Researcher: The target is the protein component of bacterial ribonuclease P, the enzyme that trims precursor tRNAs. The binder is a nanobody, sitting where target helices, a strand and a loop near the N-terminus come together.

The target sequence: METIKSSQEISDLFSRGRRLNTPYLTFIVVPQKQHGLHGRVAFIAGKKLGNAVWRNTAKRRMRALCRELEGPWQSYDVIFLAKSGIMESSYSKVLTACDKTLKRAEIR

The starting nanobody: EVQLVESGGGLVQPGGSLRLSCAASGFTFSSLDMSWVRQAPGKGLEWIGEIKTGGRTPYNPSLKSLVTISRDNSKNTLYLQMNSLRAEDTATYYCTAIVYSGIAEGDLDHEWGQGTTVTVSS

Backbone model:
């Protein structure tokens, strides 16, 4: 799984990316400007949402969602930004919402 | 362990000035973009601005004339200078950064300080 490796790149993408909202997480999406056919991902949880255990569990769920949704997606950098709802619903509900959102946006 | 600690808040009269500080530790300070955000009582979070690693300082257009963000890399400290303060600038002020969590590659935390409170009142 190709990840975004520079904190500076993540900060830039976080501020300028297109938001795709679900009740459980937000996708922040930027088309790649440069050549990488693979796409890249990053997983962010805010300190205000919960303690380290909560945040690590949320990121683990987002990483599992990413694998099942066949990410990273060609020609896109995608940030997964957790919302409190990600821990309050079943994995299958979250997966269904994410799949629908990404398909509607033509990311997958 | 990443820590952000804001200070410099307090009571100030309308028209006054105040400089807030954010002491940072647990990461390479000069390698990160950092931001200031505030929350007035009963309101949502309002982005004030950020300082990019290259030195650019984009601001919220509605606050641009009132604030200046700077950093001193030798002191690992981010600053927010506020001038011509008004009652509506009463808020809790936070510094933030997005940092690697150190768990898995590509995992990050959106770090926040505890905040410092500014009260503008005559």
């Amino acid at each position: 799984m190709e990840t975004i490796k520079s904190s500076q790149e993540i900060s830039d993408l976080f501020s300028r990316g297109r938001r795709l909202n679900t009740p459980y997480l937000t996708f922040i999406v930027v088309p790649q400007k440069q050549h990488g056919l693979h796409g890249r991902v990053a997983f962010i949880a805010g300190k205000k949402l919960g303690n380290a255990v909560w945040r690590n569990t949320a990121k683990r769920r987002m990483r599992a969602l990413c694998r099942e949704l066949e990410g990273p997606w060609q020609s896109y950098d995608v940030i997964f930004l957790a919302k409190s709802g990600i821990m309050e619903s079943s994995y299958s509900k979250v997966l269904t919402a994410c799949d629908k959102t990404l398909k509607r946006a033509e990311i997958r | 362990e990443v820590q952000l600690v804001e200070s410099g808040g307090g009571l100030v009269q309308p028209g006054g000035s105040l400089r807030l500080s954010c002491a940072a530790s647990g990461f390479t300070f000069s390698s990160l973009d950092m931001s200031w955000v505030r929350q007035a009582p009963g309101k949502g979070l309002e982005w004030i601005g950020e300082i990019k690693t290259g030195g650019r300082t984009p601001y919220n257009p509605s606050l641009k004339s009132l604030v200046t963000i700077s950093r001193d890399n030798s002191k690992n400290t981010l600053y927010l200078q506020m001038n011509s303060l008004r009652a509506e600038d009463t808020a809790t002020y936070y510094c933030t950064a997005i940092v690697y969590s150190g768990i898995a590659e590509g995992d990050l935390d959106h770090e926040w300080g505890q905040g410092t409170t500014v009260t503008v009142s005559s």

Modeller: Every structure here is computed, and every effect comes from comparing predicted interfaces rather than from measurement. Numbering runs sequentially along each chain, with no antibody scheme.

Researcher: Binder S31, in CDR1, makes a backbone hydrogen bond to target Q8. D107, in CDR3, rests against target K59 and forms a salt bridge with R63. Does S31M/D107L sacrifice predicted binding strength?

Modeller: Yes, a great deal. No reliable binding arrangement emerges. Leucine cannot pair with arginine's charge, a plausible cause, though the two mutations aren't separated.

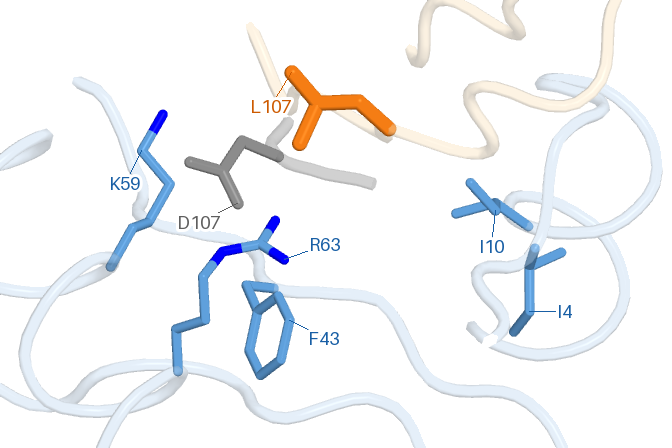
D107L laid onto the earlier pose, with the old side chain gray, the new one orange, and target residues including K59 and R63 blue. Throughout, dashed lines are the polar contacts of just the one model drawn; a bond that most other predictions lack is treated as absent in the text.

Researcher: Binder G106, in CDR3, shares a backbone hydrogen bond with F43 on the target strand. With G106L, would the complex be more or less stable?

Modeller: Far less stable, as predicted, with the binder's placement uncertain. This close approach may leave no room for a side chain, or need backbone angles that favor glycine.

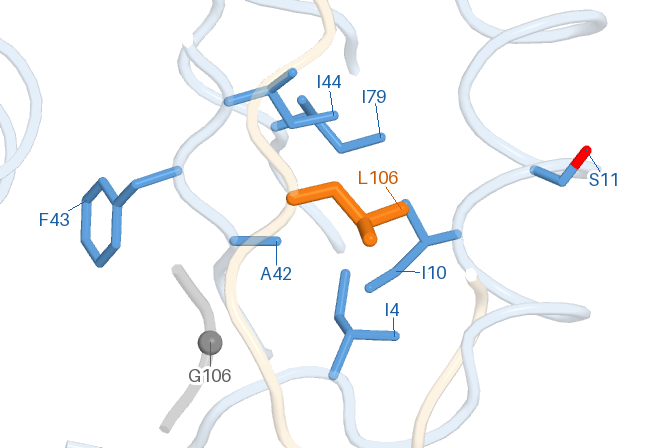
G106L overlaid on the earlier pose, near target A42, F43 and I44.

Researcher: S31Y/G106A changes those same partners of target Q8 and F43. Does it make a weaker binder?

Modeller: Yes, a much weaker one is predicted, without a convincing fit. Even a methyl group at 106 may be too much, although the tyrosine could contribute.

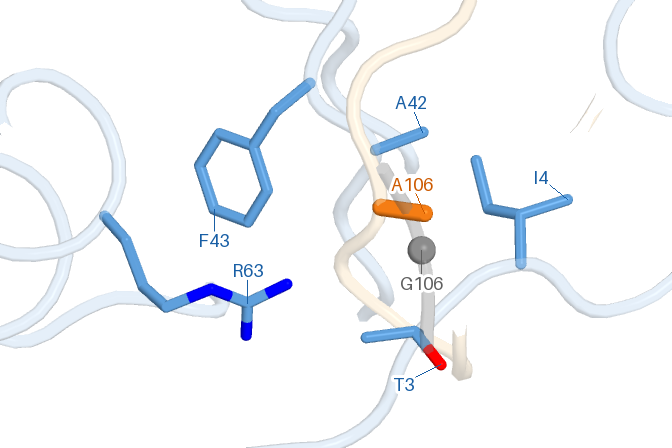
G106A on the earlier pose, beside target A42 and F43.

Researcher: Binder L32, in CDR1, only grazes target S7. Does L32N sacrifice binding strength?

Modeller: No, predicted strength improves, and this becomes the running best. Asparagine also just brushes S7, so the contacts don't explain the gain.

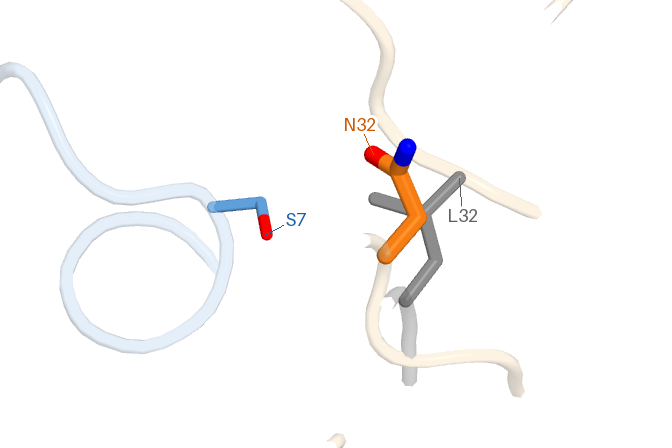
L32N beside target S7.

Researcher: Binder D33, in CDR1, touches target Q8 and hydrogen-bonds to S11, near the like-charged D12. With D33E/G106A, which also alters the partner of target F43, is the complex more or less stable?

Modeller: Much less stable in the prediction, with no settled orientation. G106A again seems suspect, but the longer acid's effect is unresolved.

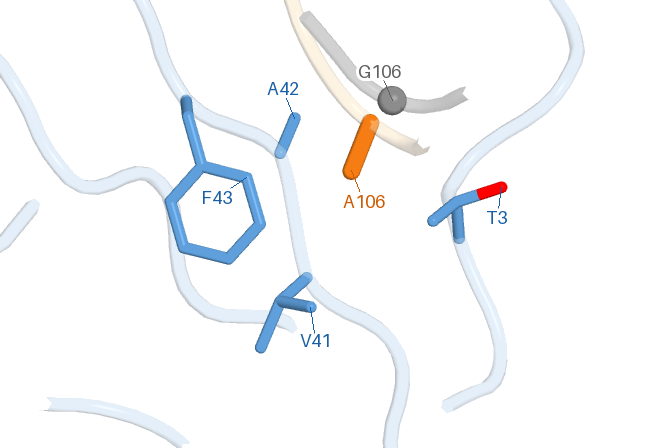
G106A superimposed on the earlier pose, near target V41, A42 and F43.

Researcher: Binder Y100, in CDR3, hydrogen-bonds to the target backbone at I4, K5 and S6, and leans on K5. Does Y100I/G106W/D107A, also changing the partners of target F43, K59 and R63, weaken binding?

Modeller: Yes, predicted binding is far weaker, and no contacts can be trusted. Crowding at 106 and lost polar interactions are both possible causes.

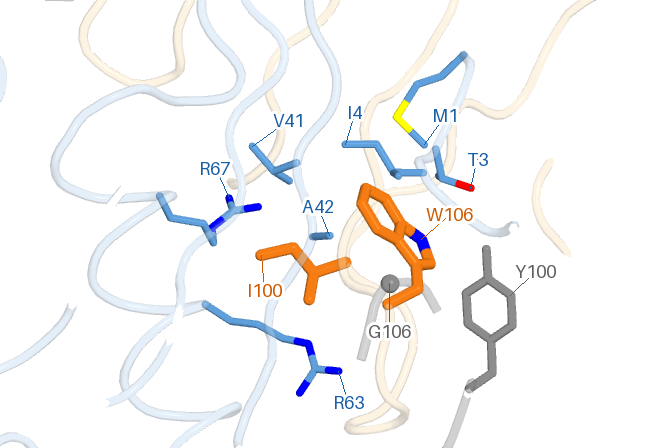
G106W and Y100I near target T3, I4, A42 and R63.

Researcher: In CDR3, I98 and L108 both touch target I10 and I44, and I98 also reaches F14. The backbone of L108 bonds to target F43, A45 and K59. Does I98V/L108I cost binding strength?

Modeller: Yes, the predicted cost is large, with no dependable docking. These mutations look conservative, but valine may leave a gap, and isoleucine's branch beside the backbone may fit poorly.

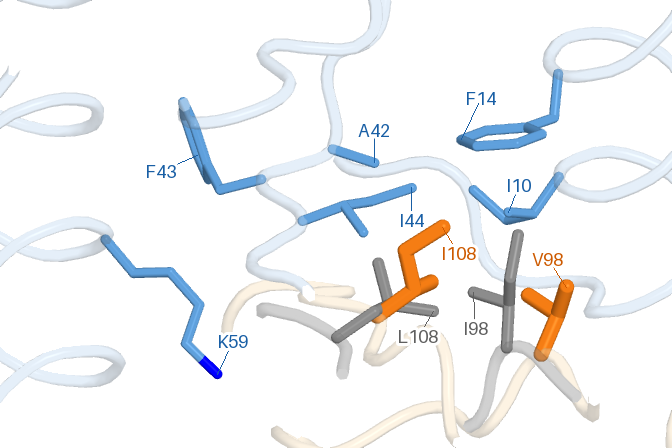
L108I and I98V on the earlier pose, with target I10, F14 and I44.

Researcher: Y100F/L108F/E111Y changes the tyrosine bonded to the target loop, the leucine against target I10 and I44, and a CDR3 glutamate paired with target K47. More or less stable?

Modeller: More stable, by prediction, so all three join N32 in the running best. F108 keeps the backbone bonds and now touches target K5, S6, S7, I10 and A42. F100 loses the loop bonds and only skims target S7, while Y111 lies against target K47. Salt bridges from binder K52 to target D12 and binder E105 to target K5 also disappear. The broader packing of F108 may outweigh these losses, but it isn't isolated.

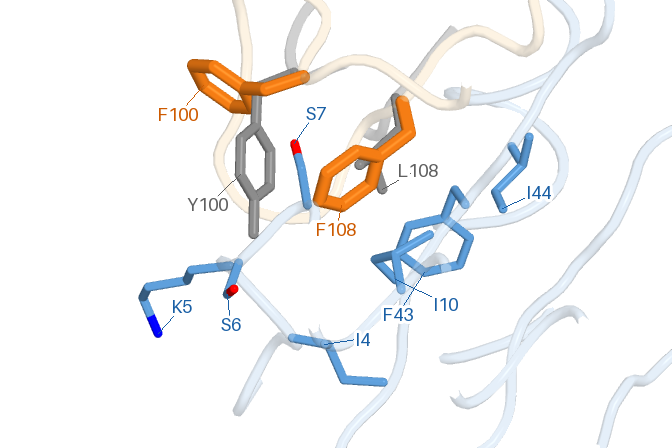
L108F and Y100F near target K5, S6, S7 and I10.

Researcher: Binder H110, in CDR3, rests on target F14 and pairs its backbone with A45 and K47. I98 sits against target I10, F14 and I44. Does I98F/H110E make a weaker binder?

Modeller: Yes, predicted binding is weaker. F98 adds target S11 to its contacts. E110 keeps the backbone bonds but leaves target F14, while binder F108 loses target A42 and framework W112 loses target K48. Glutamate probably suits an aromatic neighbor less than histidine does, and the larger residue at 98 may disturb nearby packing.

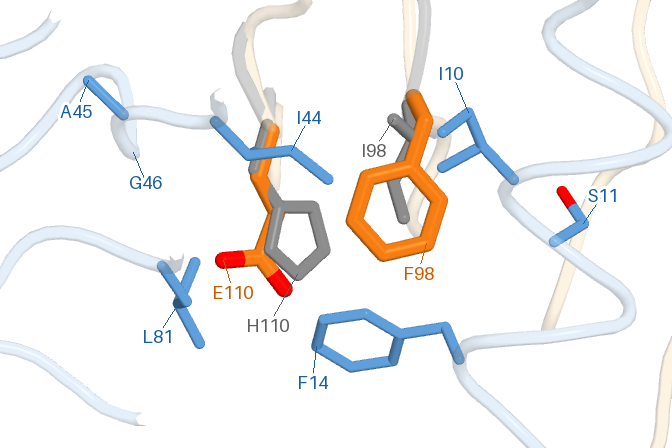
I98F and H110E with target I10, S11, F14 and I44.

Researcher: Binder S31 has its backbone bond to target Q8. Does S31N sacrifice strength?

Modeller: No, predicted strength is about the same, and the running best keeps serine. Asparagine makes the same bond, presumably because it needs no particular side chain.

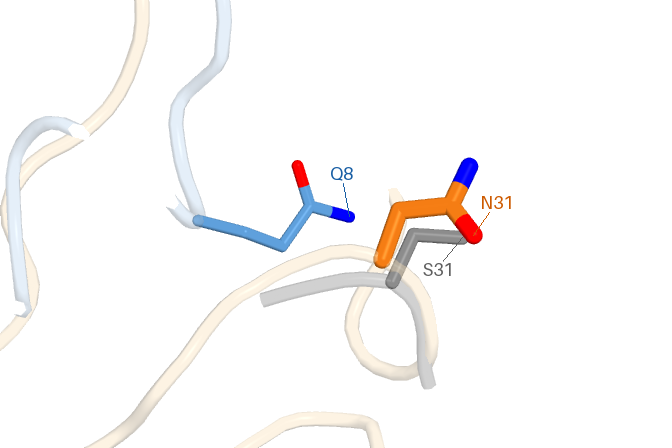
S31N beside target Q8.

Researcher: Binder F100 skims target S7, G106 bonds to target F43, and D107 meets target K59 and R63. Would F100L/G106K/D107N make the complex more or less stable?

Modeller: Far less stable, as modelled, with no clear placement. Removing an acid and adding lysine near a positive patch probably hurts, as may losing glycine.

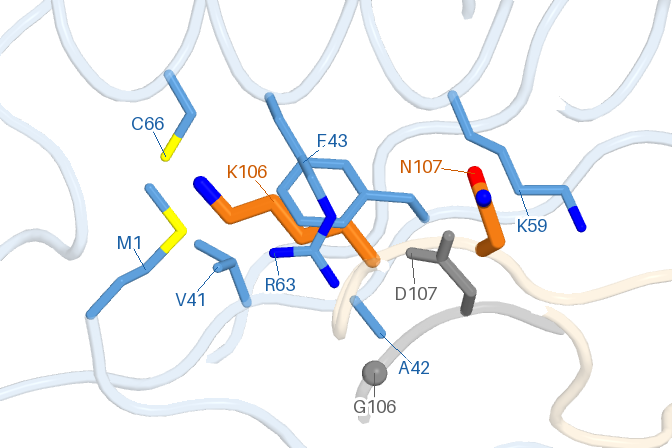
G106K and D107N on the earlier pose, near target F43, K59 and R63.

Researcher: Binder D33 now lies against target Q8 and S11, and D107 still pairs with target R63. Does D33Y/D107I weaken the binder?

Modeller: Yes, greatly, in the prediction, and no credible complex forms. Losing the salt bridge could explain it, though bulk at 33 might also matter.

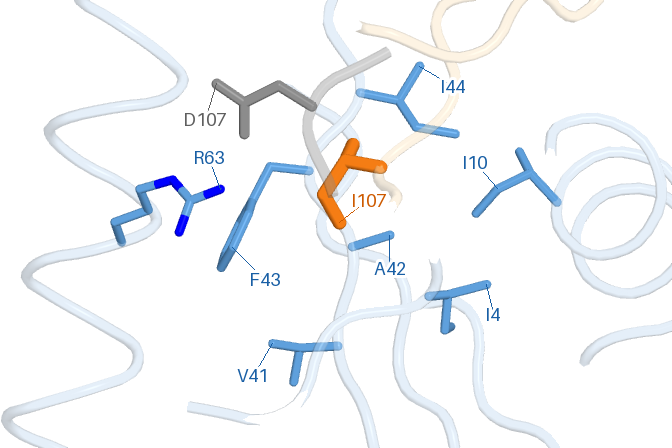
D107I overlaid on the earlier pose, with target F43 and R63.

Researcher: Binder D109, in CDR3, lies along target R55 and forms salt bridges with R55 and K59. Does D109S give up binding strength?

Modeller: Yes, the predicted loss is large, and the binder finds no definite position. Serine is polar but neutral, which suggests this basic patch needs a negative charge.

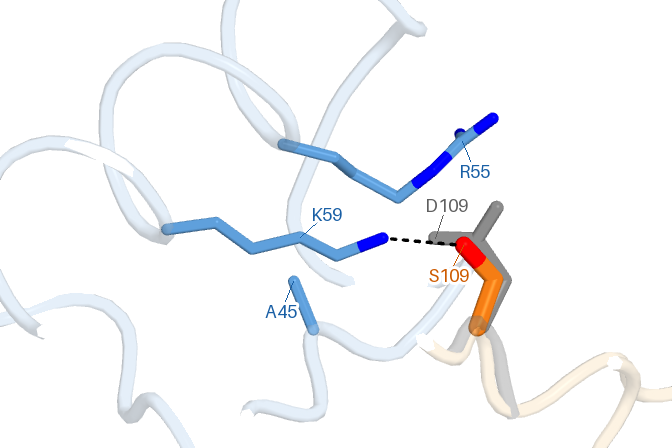
D109S with target A45, R55 and K59.

Researcher: If G106F replaced the glycine bonded to target F43, would the complex be more or less stable?

Modeller: The expected stability is much lower, and the geometry is unresolved. As with leucine, this mutation alone is enough, supporting a need for glycine's size or flexibility.

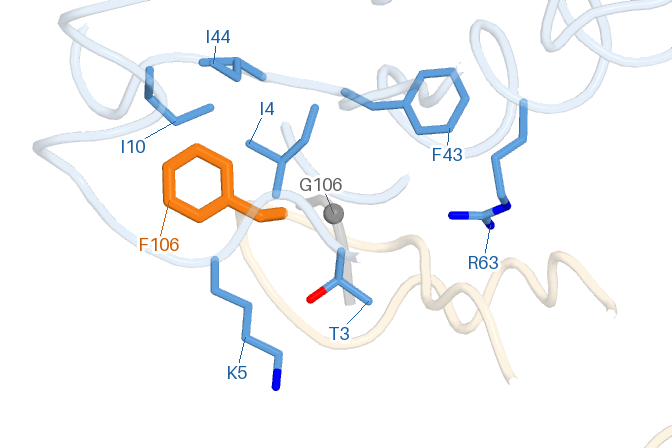
G106F near target I4, F43 and R63.

Researcher: Does D107W, replacing only the aspartate against target K59 and R63, make a weaker binder?

Modeller: Yes, far weaker by prediction, with no trustworthy interface. This isolates position 107, although lost charge and added bulk could each be responsible.

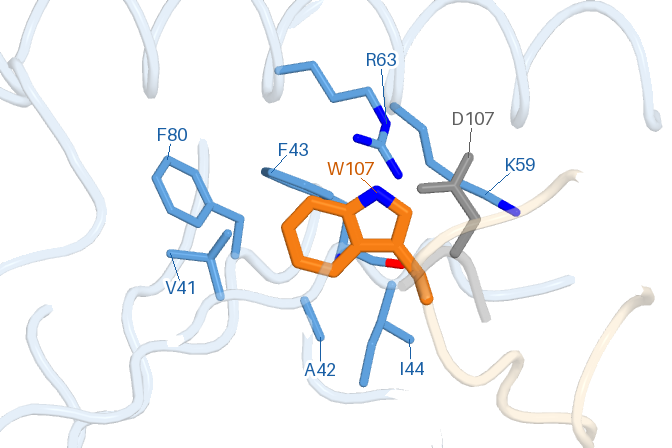
D107W on the earlier pose, near target F43, K59 and R63.

Researcher: Binder N32 lightly touches target S7 and Q8, and Y111 lies against target K47. Does N32Y/Y111E sacrifice strength?

Modeller: No, predicted strength improves, making this the running best. Y32 settles against target S7, and E111 restores the salt bridge to target K47, which also gains a backbone bond from framework V2. Binder D33 regains its hydrogen bond to target S11, but leaves Q8 and nears the negative D12, and binder F108 loses target S6. Fuller packing at 32 and charge pairing at 111 may both help, but their shares are unknown.

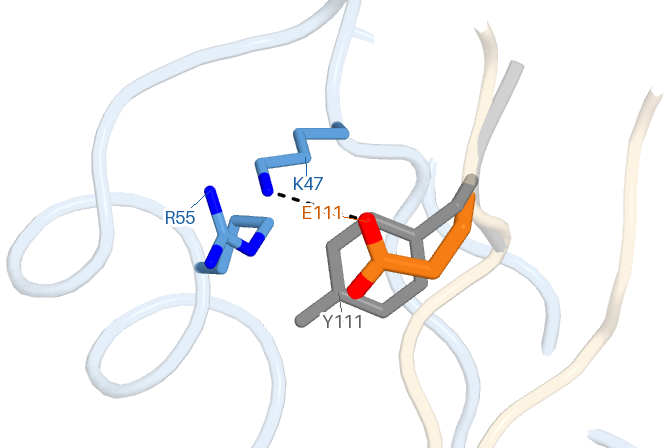
Y111E with target K47 and R55.

Researcher: Binder D107 and E111 pair with target R63 and K47, respectively. With D107F/E111M, is the complex more or less stable?

Modeller: Far less stable, as computed, with no firm binding arrangement. Neither replacement can form a salt bridge, which probably leaves those positive charges poorly matched.

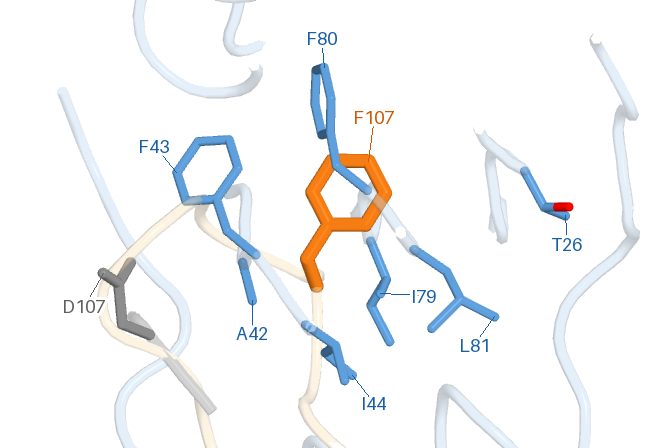
D107F superimposed on the earlier pose, near target A42, F43 and I44.

Researcher: Binder E105, in CDR3, touches target K5 and makes a backbone bond to R63, the arginine that binder D107 pairs with. Does E105N/D107G weaken binding?

Modeller: Yes, predicted binding is much weaker, and the binder shifts. N105 keeps the backbone bond, but G107 makes no consistent contact. Binder G106 loses its bond to target F43, E50 its bond to target S11, and F108 its contact with target A42. D107 may help hold the loop in register, though the change at 105 could contribute.

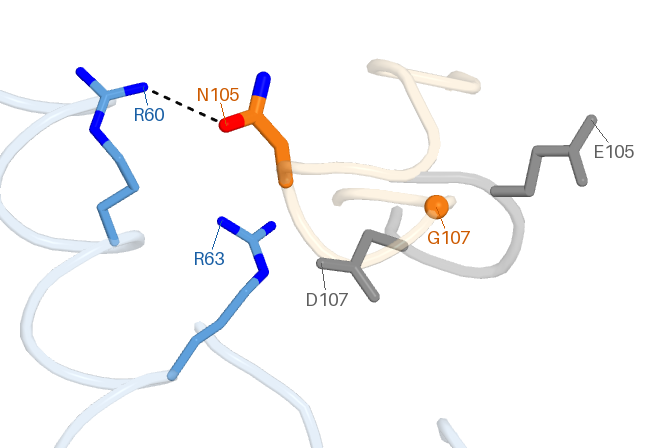
E105N and D107G near target R60 and R63, with the old binder laid onto the new pose.

Researcher: Binder D33 hydrogen-bonds to target S11 near D12, and E105 meets target K5 and R63. Does D33T/E105Y sacrifice strength?

Modeller: Yes, predicted strength falls sharply, leaving the placement in doubt. Any relief of repulsion from target D12 seems insufficient. Losing two acids against a basic target may hurt, but neither mutation can be singled out.

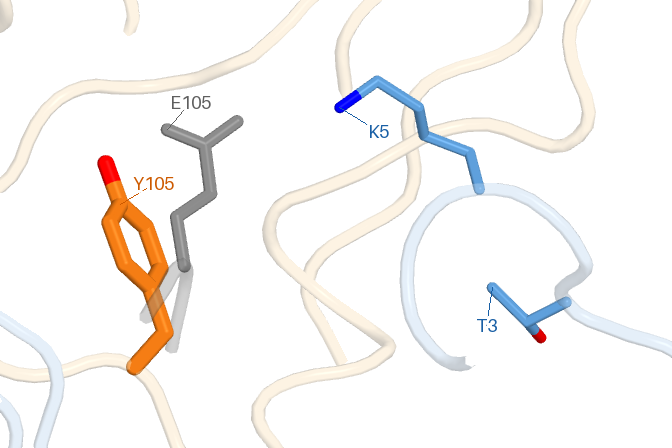
E105Y beside target T3 and K5.

Researcher: Which design ranks best overall?

Modeller: The one from N32Y/Y111E. It differs from the start by L32Y/Y100F/L108F and is predicted to bind far better, with a confidently modelled interface.

Its sequence: EVQLVESGGGLVQPGGSLRLSCAASGFTFSSYDMSWVRQAPGKGLEWIGEIKTGGRTPYNPSLKSLVTISRDNSKNTLYLQMNSLRAEDTATYYCTAIVFSGIAEGDFDHEWGQGTTVTVSS

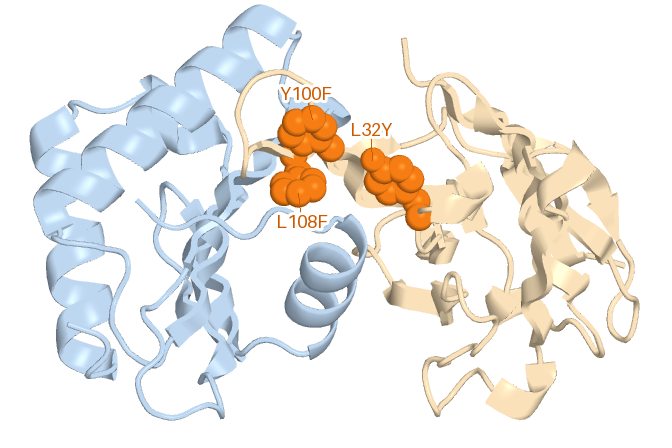
The whole final complex, with the target pale blue, the binder pale orange, and side chains that differ from the start as orange spheres.

Researcher: What does this target want from a binder?

Modeller: The predictions favor a CDR3 running along the target strand, with binder positions 106, 108 and 110 bonding backbone to backbone with target F43, A45 and K47. They favor glycine at 106 and aspartates at 107 and 109, facing target R63, K59 and R55. Glutamate at 111 suits target K47, although one improved variant lacks it.

Around target I10, F14 and I44, the favored binder set is I98, F108 and H110. Tyrosine at 32 adds packing against target S7, though its support, like that for F108, comes from combined mutations. Position 31 accepts serine or asparagine, and the hydroxyl at 100 appears dispensable in the best design.

The predictions argue against any side chain at 106, removing the charge at 107 or 109, and the paired mutations I98V/L108I, I98F/H110E and D33T/E105Y.